# Minibinder designs against a Pyxidicoccus nucleoside diphosphate kinase regulator

The target is the nucleoside diphosphate kinase regulator from Pyxidicoccus.

Target sequence: MHTPHTVAVTEFDLERLQRVLDLHGDTSHPESVEALEWKLSKALVTHPEAAPASLVTMNSTVLFEDEGKGEFQQVTLSYPKDAQGAPGRVSVLAPVGVALLGLSAGQRVELEVPGGRKRRLRVVAVPYQPEAAGHFHL

Starting minibinder: QERRELLEAAQELFTAFIDAVQNRNSGDFYGFADRHGGDFSRLAARMSREEIREAVEAFAALLQLLQELARQ

Predicted starting complex, target first:
């Protein structure tokens, strides 16, 4: 048996994320929009009540490690309008946000930052996931 | 219901601990202080990098267990 690196998205989040893509098609985030579209096209779609607690969903709080620096960071993955000026929130259209969406604890992702450097992030935990807390309206 | 309240409390403590760990390295501190925030900051300031990693991983594993129990 092999367990490929598979990302997942809840059907509730998928619906709202597609509206985000519709609104931001001409935005200053063209690489992130393309990356998000690609990720959603490959994601397994799951029911919110069936989402594993370790899955990074929208409005989840995610602890990750930047493996190059050995530093832990915690962010809440947010829709773009909710991330504006909100400390600790990261937009799903930011490079880090796109990279984290749909990963689970233990999984890694690389992203490229300006200047050609690569960051390798590991999802350490999802301390708050709305679905695991029964907060299905978020 | 009782499981959800326990999970929420654990999540708040974890967040306070992570904030303390992040602030020890960057010098930044968000105004997310609860009555235990200062205790975590003092603890984090005395921990080695490896002790911090071990504590974070252990706390994360506990949270994952509590999340699973609360879902059942």
């Amino acid at each position: 048996m092999h367990t490929p690196h598979t990302v997942a998205v809840t059907e509730f989040d998928l619906e709202r994320l597609q509206r985000v893509l519709d609104l931001h098609g001409d935005t200053s985030h063209p690489e992130s929009v393309e990356a998000l579209e690609w990720k959603l096209s490959k994601a397994l779609v799951t029911h919110p009540e069936a989402a594993p607690a370790s899955l990074v969903t929208m409005n989840s709080t995610v602890l990750f490690e930047d493996e190059g620096k050995g530093e832990f960071q915690q962010v809440t993955l947010s829709y773009p309008k909710d991330a504006q000026g909100a400390p600790g929130r990261v937009s799903v259209l930011a490079p880090v946000g796109v990279a984290l969406l749909g990963l689970s604890a233990g999984q890694r992702v690389e992203l490229e930052v300006p200047g050609g450097r690569k960051r390798r992030l590991r999802v350490v935990a999802v301390p708050y996931q709305p679905e695991a807390a029964g907060h299905f309206h978020l | 219901q009782e499981r959800r309240e326990l999970l929420e409390a654990a999540q708040e403590l974890f967040t306070a601990f992570i904030d303390a760990v992040q602030n020890r390295n960057s010098g930044d501190f968000y105004g997310f202080a609860d009555r235990h925030g200062g205790d975590f900051s003092r603890l984090a300031a005395r921990m080695s990098r490896e002790e911090i990693r071990e504590a974070v991983e252990a706390f994360a594993a506990l949270l994952q267990l509590l999340q699973e129990l609360a879902r059942q």

All structures and binding outcomes here are computer predictions, and none is a measurement.

## Helices 1 and 3 along the target's strands

Design 1 makes the binder substitution N25->Q, which is predicted to strengthen binding. In helix 1, N25 has no stable contact with the target. Q25 rests against target E71 and hydrogen bonds to the backbone of target F72. The extra methylene probably lets the amide reach that strand. This design becomes the running best.

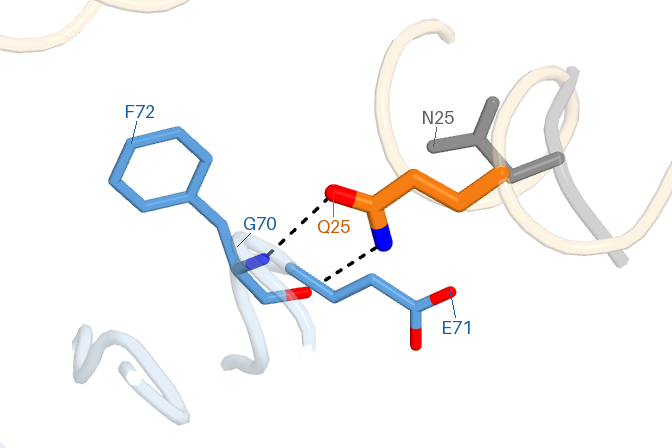
N25->Q beside target G70, E71 and F72, with the old side chain in gray, the new one in orange and target residues in blue. In every panel, a dashed line is a polar contact in that particular model; only those that persist from model to model count as bonds in the text.

Design 2 applies F14->L/I18->Q/V56->L, and the modelled interface deteriorates sharply, leaving no reliable pose. In the running best, binder F14 lies against target L63 and P127, I18 against target L63 and Q74, and V56, in helix 3, against target F72. Shrinking the first, making the second polar or enlarging the third could each spoil this largely nonpolar fit. The set is dropped.

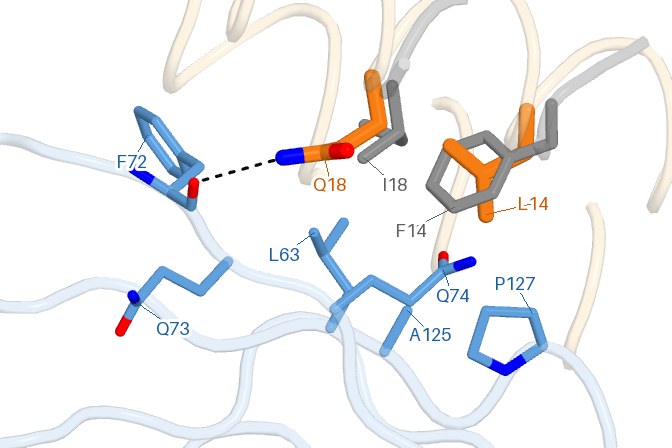
I18->Q and F14->L near target L63, Q74 and P127.

Design 3, R4->I/Q22->M/R53->Y, is predicted to be tolerated, with no clear gain. Binder position 4 loses a marginal contact with target A133, while M22 settles on target Q73 and Q74, which Q22 only grazes. Binder R53 forms a salt bridge with target E65 and leans on target F72, but sits near the like charge of target R122. Y53 keeps the F72 contact and hydrogen bonds to R122, which may offset losing the salt bridge. The running best stays.

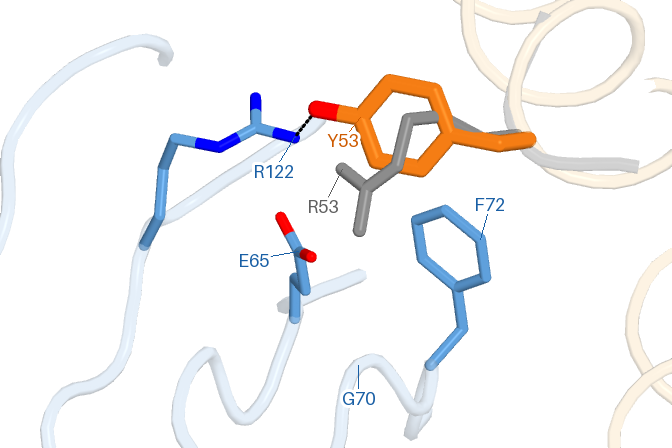
R53->Y among target E65, F72 and R122.

## Backbone contacts and the center of the interface

With Q25->K/Q67->L/R71->K, design 4 is predicted to weaken binding. All three original residues hydrogen bond to the target's backbone: Q25 at F72 and, from the end of helix 3, Q67 at V126 and P127 and R71 at A51. The variant cannot be placed with confidence, so which change matters is unknown. None is kept.

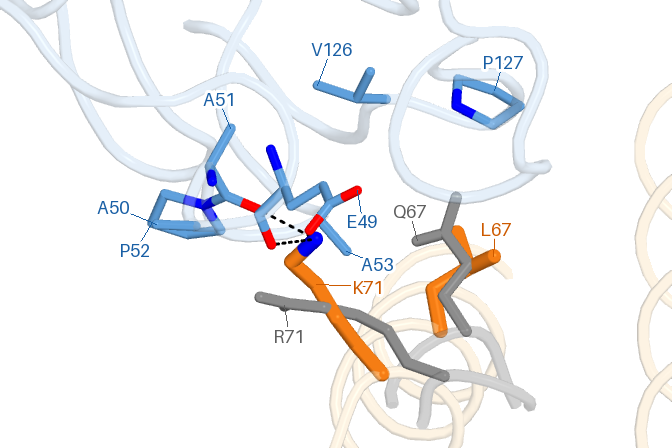
R71->K and Q67->L near target A51, A53, V126 and P127.

Design 5 carries I18->Y/E57->Q/R71->H and is predicted to be highly damaging. It puts a bulky ring where binder I18 meets target L63 and removes the charge that pairs binder E57 with target R122. It also shortens the side chain that reaches target A51. Any of these could contribute, and there is no dependable pose to distinguish them. The design is discarded.

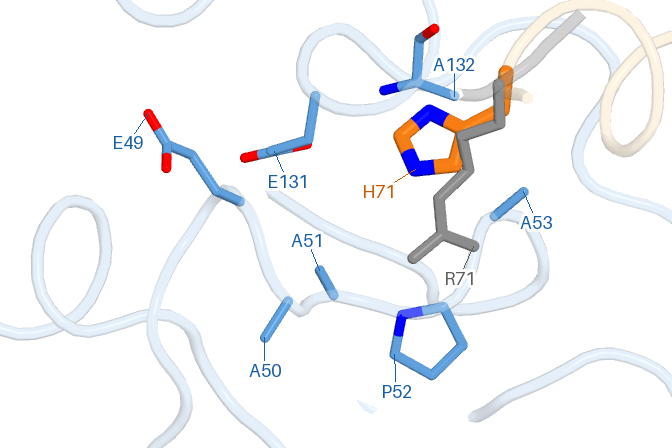
R71->H near target E49, A51 and A132.

In design 6, R53->V/V56->T/A60->V, the modelled interface deteriorates severely and no convincing pose emerges. Valine cannot replace the salt bridge from binder R53 to target E65, and T56 brings a hydroxyl to a nonpolar contact with target F72. V60 adds bulk where alanine just brushes target V124 and A125. All three replacements are also beta-branched, which tends to disfavor a helix. They are not carried forward.

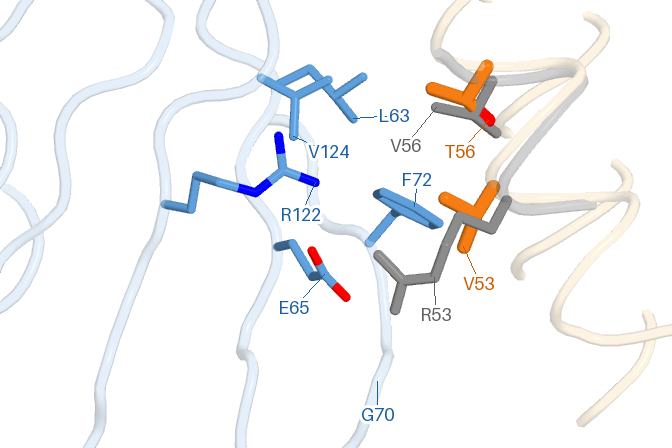
R53->V and V56->T near target E65, F72 and R122, with the variant laid onto the earlier design's pose.

Design 7 combines R4->F/F14->K/Q25->N and is predicted to weaken binding greatly. Returning to N25 undoes the gain of design 1, and K14 puts a charge where a ring covers target L63 and P127. Both seem likelier causes than the change at peripheral binder R4, though no pose is reliable enough to check. The running best is unchanged.

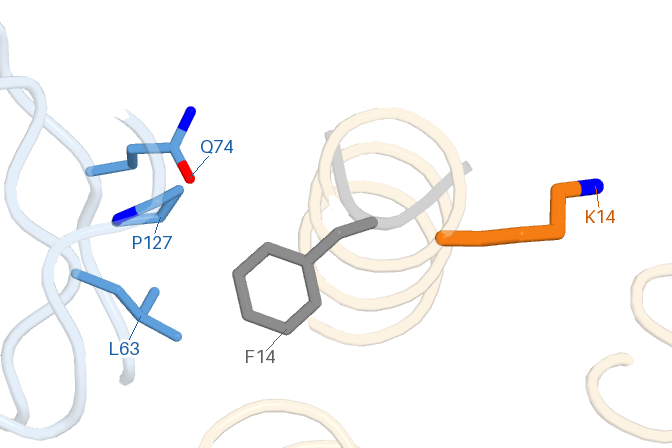
F14->K facing target L63, Q74 and P127.

The single substitution Q25->A, design 8, is predicted to be damaging. Alanine loses both the contact with target E71 and the hydrogen bond to the target F72 backbone. A new bond from binder R4 to the backbone of target A133 evidently does not compensate. Together with design 1, this suggests that position 25 needs both reach and a suitable polar tip. Q25 stays.

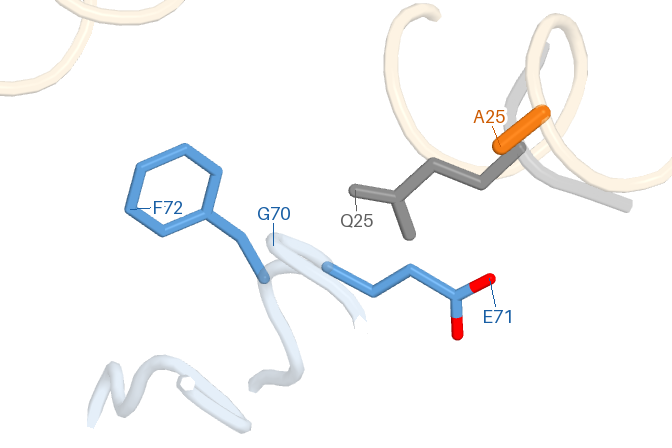
Q25->A beside target G70, E71 and F72.

Design 9 changes only A60->N, and the modelled interface deteriorates drastically, with no trustworthy pose. Binder A60 touches target V124 and A125 only lightly. That light contact may mark a tight gap where helix 3 approaches the strand, with little room for a larger side chain. Alanine is retained.

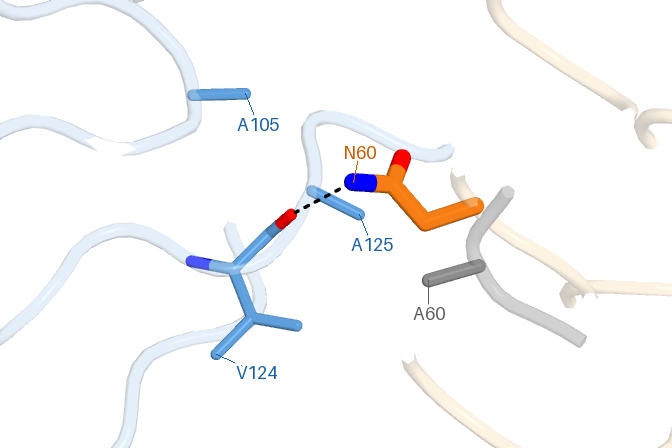
A60->N near target A105, V124 and A125.

Design 10, R4->H/L63->Y/R71->K, is predicted to weaken binding. Binder L63 lies on target P127, where tyrosine may be too large, and lysine may not reproduce the bond from binder R71 to the target A51 backbone. Binder R4 has little contact to lose. The pose is too uncertain to test these ideas, and the set is dropped.

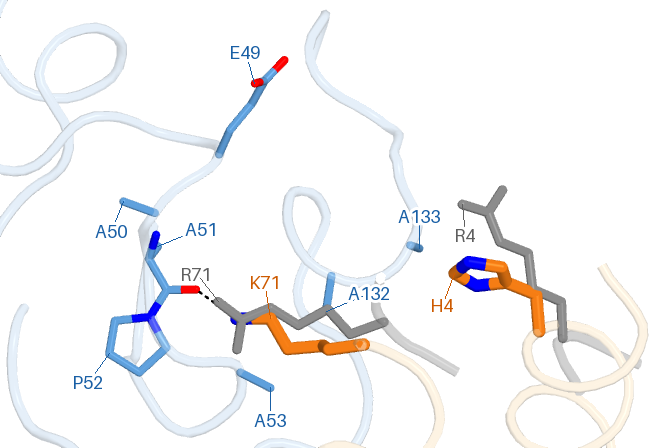
R71->K and R4->H near target A51, A132 and A133.

## Around target E65 and F72

For design 11, I18->V/Q25->R/R53->A, the prediction is much weaker binding, without a credible pose. V18 offers less surface to target L63, and R25 replaces the amide that bonds to the target F72 backbone. A53 in the binder is too short to take over arginine's contacts with target E65 and F72. The costs may add up, and the running best stands.

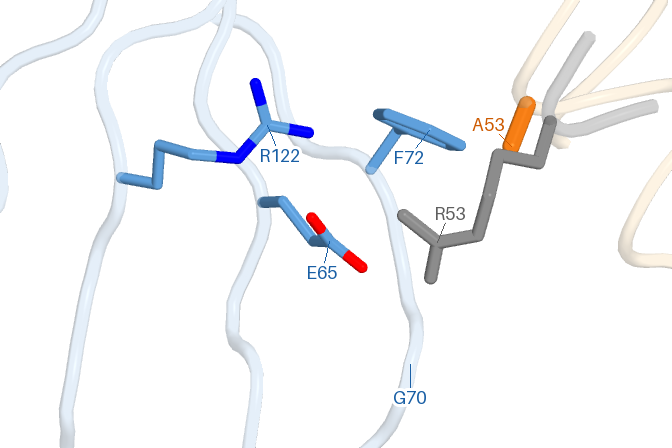
R53->A near target E65, F72 and R122.

Design 12 introduces Q22->S/Q25->M/E57->A and is predicted to be damaging. Binder S22 only grazes target F72, and A57 loses the salt bridge to target R122. M25 makes no lasting contact despite being about as long as glutamine, which hints that the amide matters. Binder T15 gains a hydrogen bond to target Q74, apparently too little in exchange. Nothing is kept.

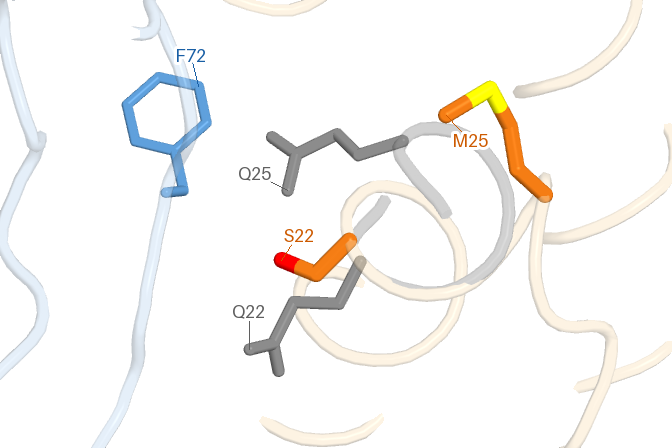
Q25->M and Q22->S near target F72, with the old binder laid onto the new pose.

With Q22->F/R49->E/R53->L in design 13, the modelled interface deteriorates steeply. Binder R49, which skims target K69 and G70, and R53 are both positive charges near the acidic target E65 and E71. Reversing one and removing the other may suit this region poorly, and F22 may crowd target F72 to Q74. No reliable pose is available to confirm either idea, and the design is set aside.

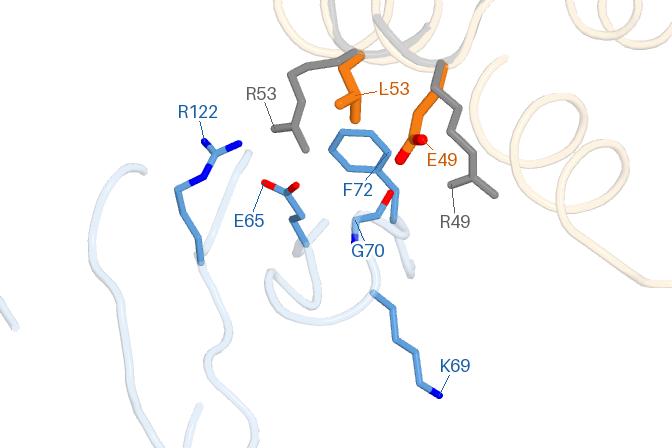
R53->L and R49->E near target E65, K69 and F72, with the variant laid onto the earlier design's pose.

## Helix 3 from target P127 to R122

Design 14 makes one substitution, Q67->I, and is predicted to be advantageous. Binder Q67 hydrogen bonds to the backbone of target V126 and P127, whereas I67 packs against the P127 ring. Binder Q64, a turn away, now bonds to the backbone of target A53 and V126 and rests on target S54. The gain probably comes from adding a nonpolar contact while a neighbor takes over the polar role. Leucine here in design 4 came with two other substitutions, so it is not a clean comparison. I67 joins the running best.

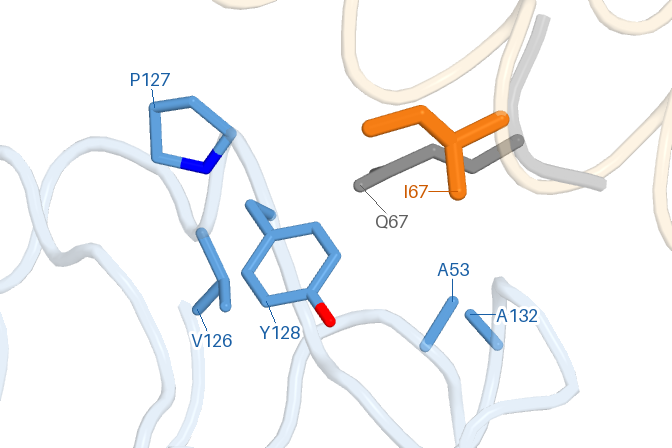
Q67->I near target A53, V126 and P127.

In design 15, Q22->L/Y30->P/E57->Y, the modelled interface improves. Binder E57 pairs with target R122 but sits near the like charge of target E65. Y57 hydrogen bonds to E65 and lies across target E65, F72, R122 and V124. Binder position 22 moves its contact from target Q73 to F72, while loop position 30 stays clear of the target.

Nearby, binder Q25, R53 and A60 gain packing on target F72, E65 and V124 respectively, and I18 loses target Q74. The tyrosine is a plausible main contributor, but it is not tested alone. All three substitutions enter the running best.

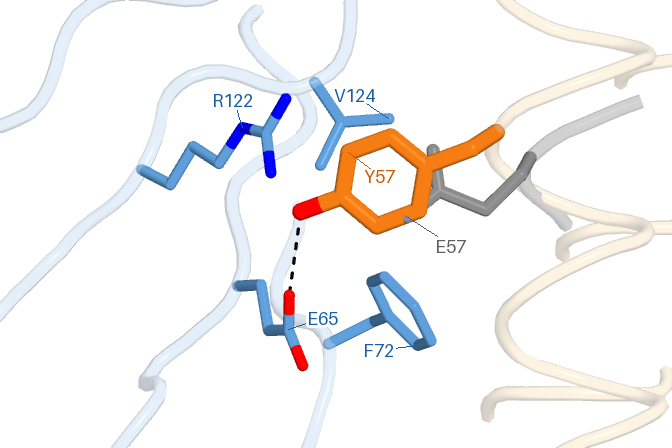
E57->Y among target E65, F72, R122 and V124.

Design 16, I18->L/Q25->Y/R53->I, is predicted to be very damaging. Binder L18 still meets target L63, but Y25 loses glutamine's contacts with target E71 and F72. I53 keeps target F72 and gives up the salt bridge to target E65. Binder F14 also comes off target P127. Losing two polar anchors together may account for much of the decline, and the set is rejected.

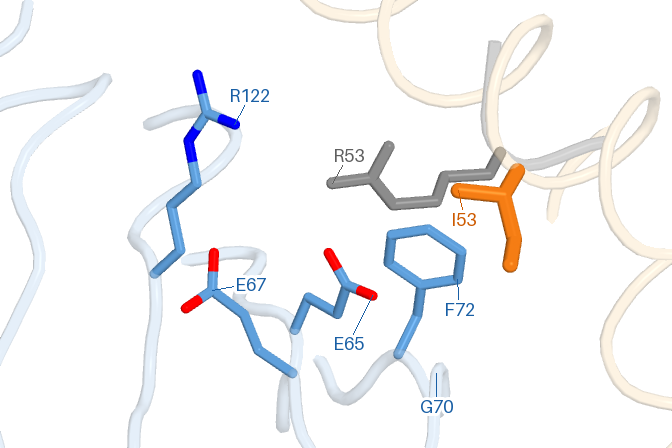
R53->I near target E65, F72 and R122.

A60->K alone, design 17, is predicted to weaken binding substantially. Like alanine, the lysine packs on target V124, and it adds a hydrogen bond to that residue's backbone. However, the pose shifts: binder F14 and L63 both leave target P127, and binder Q64 loses its bond to target A53. As with asparagine, the larger side chain seems not to fit the existing arrangement. A60 stays.

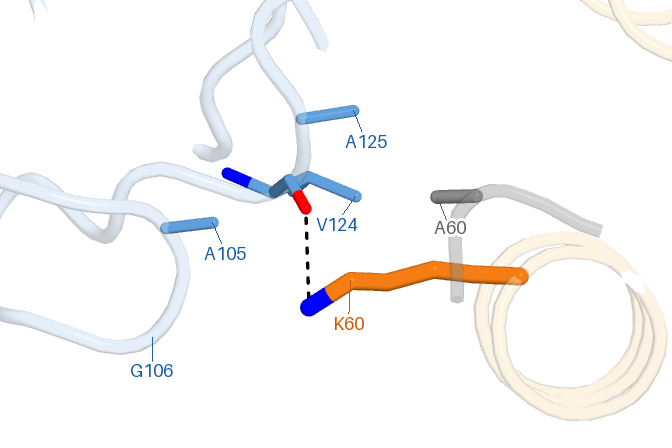
A60->K near target A105, V124 and A125.

## Helix 1 and the binder's outer surface

Design 18 brings in Q11->L/R35->P/D39->F and is predicted to strengthen binding. Binder Q11 hydrogen bonds to the target P127 backbone, whereas L11 packs on that proline, joining binder F14, L63 and I67. Positions 35, in a loop, and 39, in helix 2, have no stable target contact before or after. L11 offers the most direct explanation, although the other two could act through the binder's fold. All three are carried into the running best.

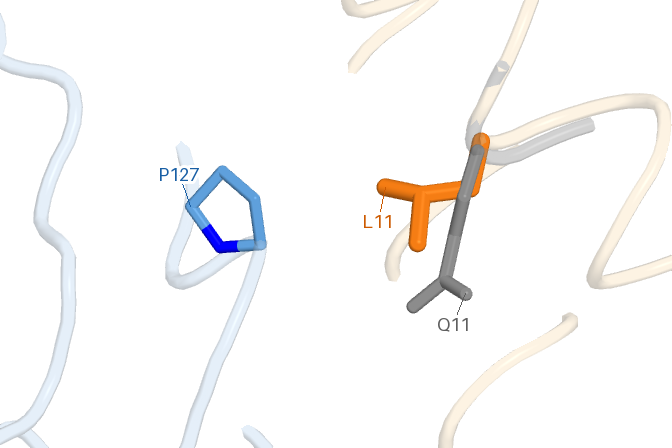
Q11->L beside target P127.

Design 19, E12->R/S26->R/A55->L, is predicted to be tolerated, leaving the modelled interface about as good as before. Neither the old nor the new side chains hold any contact with the target, which probably explains the lack of effect. The substitutions are not adopted.

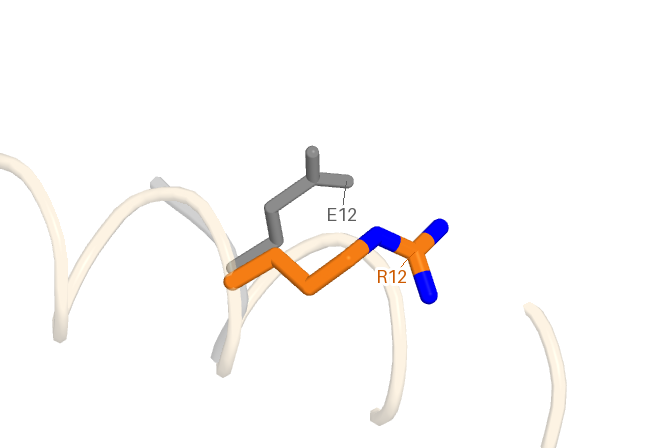
E12->R, with no target residue close enough to be drawn.

## The resulting complex

The best design overall is design 18, which carries Q11->L/Q22->L/N25->Q/Y30->P/R35->P/D39->F/E57->Y/Q67->I relative to the start. Its predicted binding is much stronger than the starting design's, and its interface is modelled with confidence.

Final sequence: QERRELLEAALELFTAFIDAVLNRQSGDFPGFADPHGGFFSRLAARMSREEIREAVYAFAALLQLLIELARQ

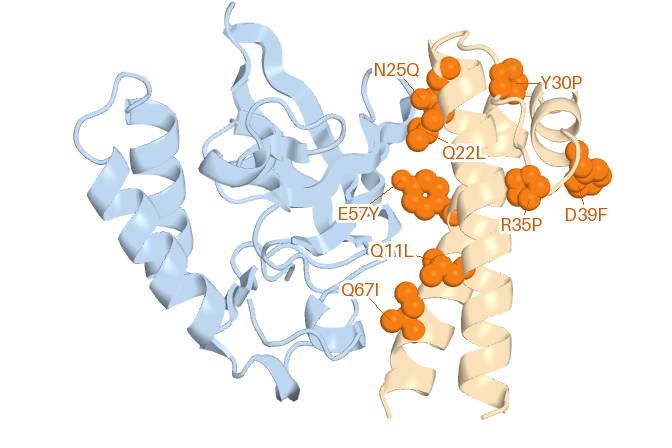
The whole final complex, with the target in pale blue, the binder in pale orange and side chains that differ from the start as orange spheres.

## What the predictions favor

The predictions favor nonpolar side chains around two target patches. Binder L11, F14, L63 and I67 surround target P127, with F14 and I18 covering neighboring target L63. Binder L22, V56 and Y57 gather around target F72, where tyrosine supplies both a broad ring and a hydroxyl for target E65.

Polar contacts complete the interface. Binder position 25 favors glutamine, whose amide reaches the target F72 backbone, over asparagine or alanine. Position 53 suits arginine paired with target E65, although tyrosine is tolerated alongside other substitutions. Binder R49 bonds to the backbone of target K69, while Q64, E68 and R71 engage the backbone of the target's P48 to A53 stretch, with Q64 also reaching target V126.

Position 60 favors alanine against target V124, and the clearest thing to avoid is a larger residue there, even one that adds a hydrogen bond. Charged or polar replacements at 14, 18 and 56, aliphatic residues at 53 and shorter side chains at 71 also look unfavorable, though that evidence comes only from combined substitutions.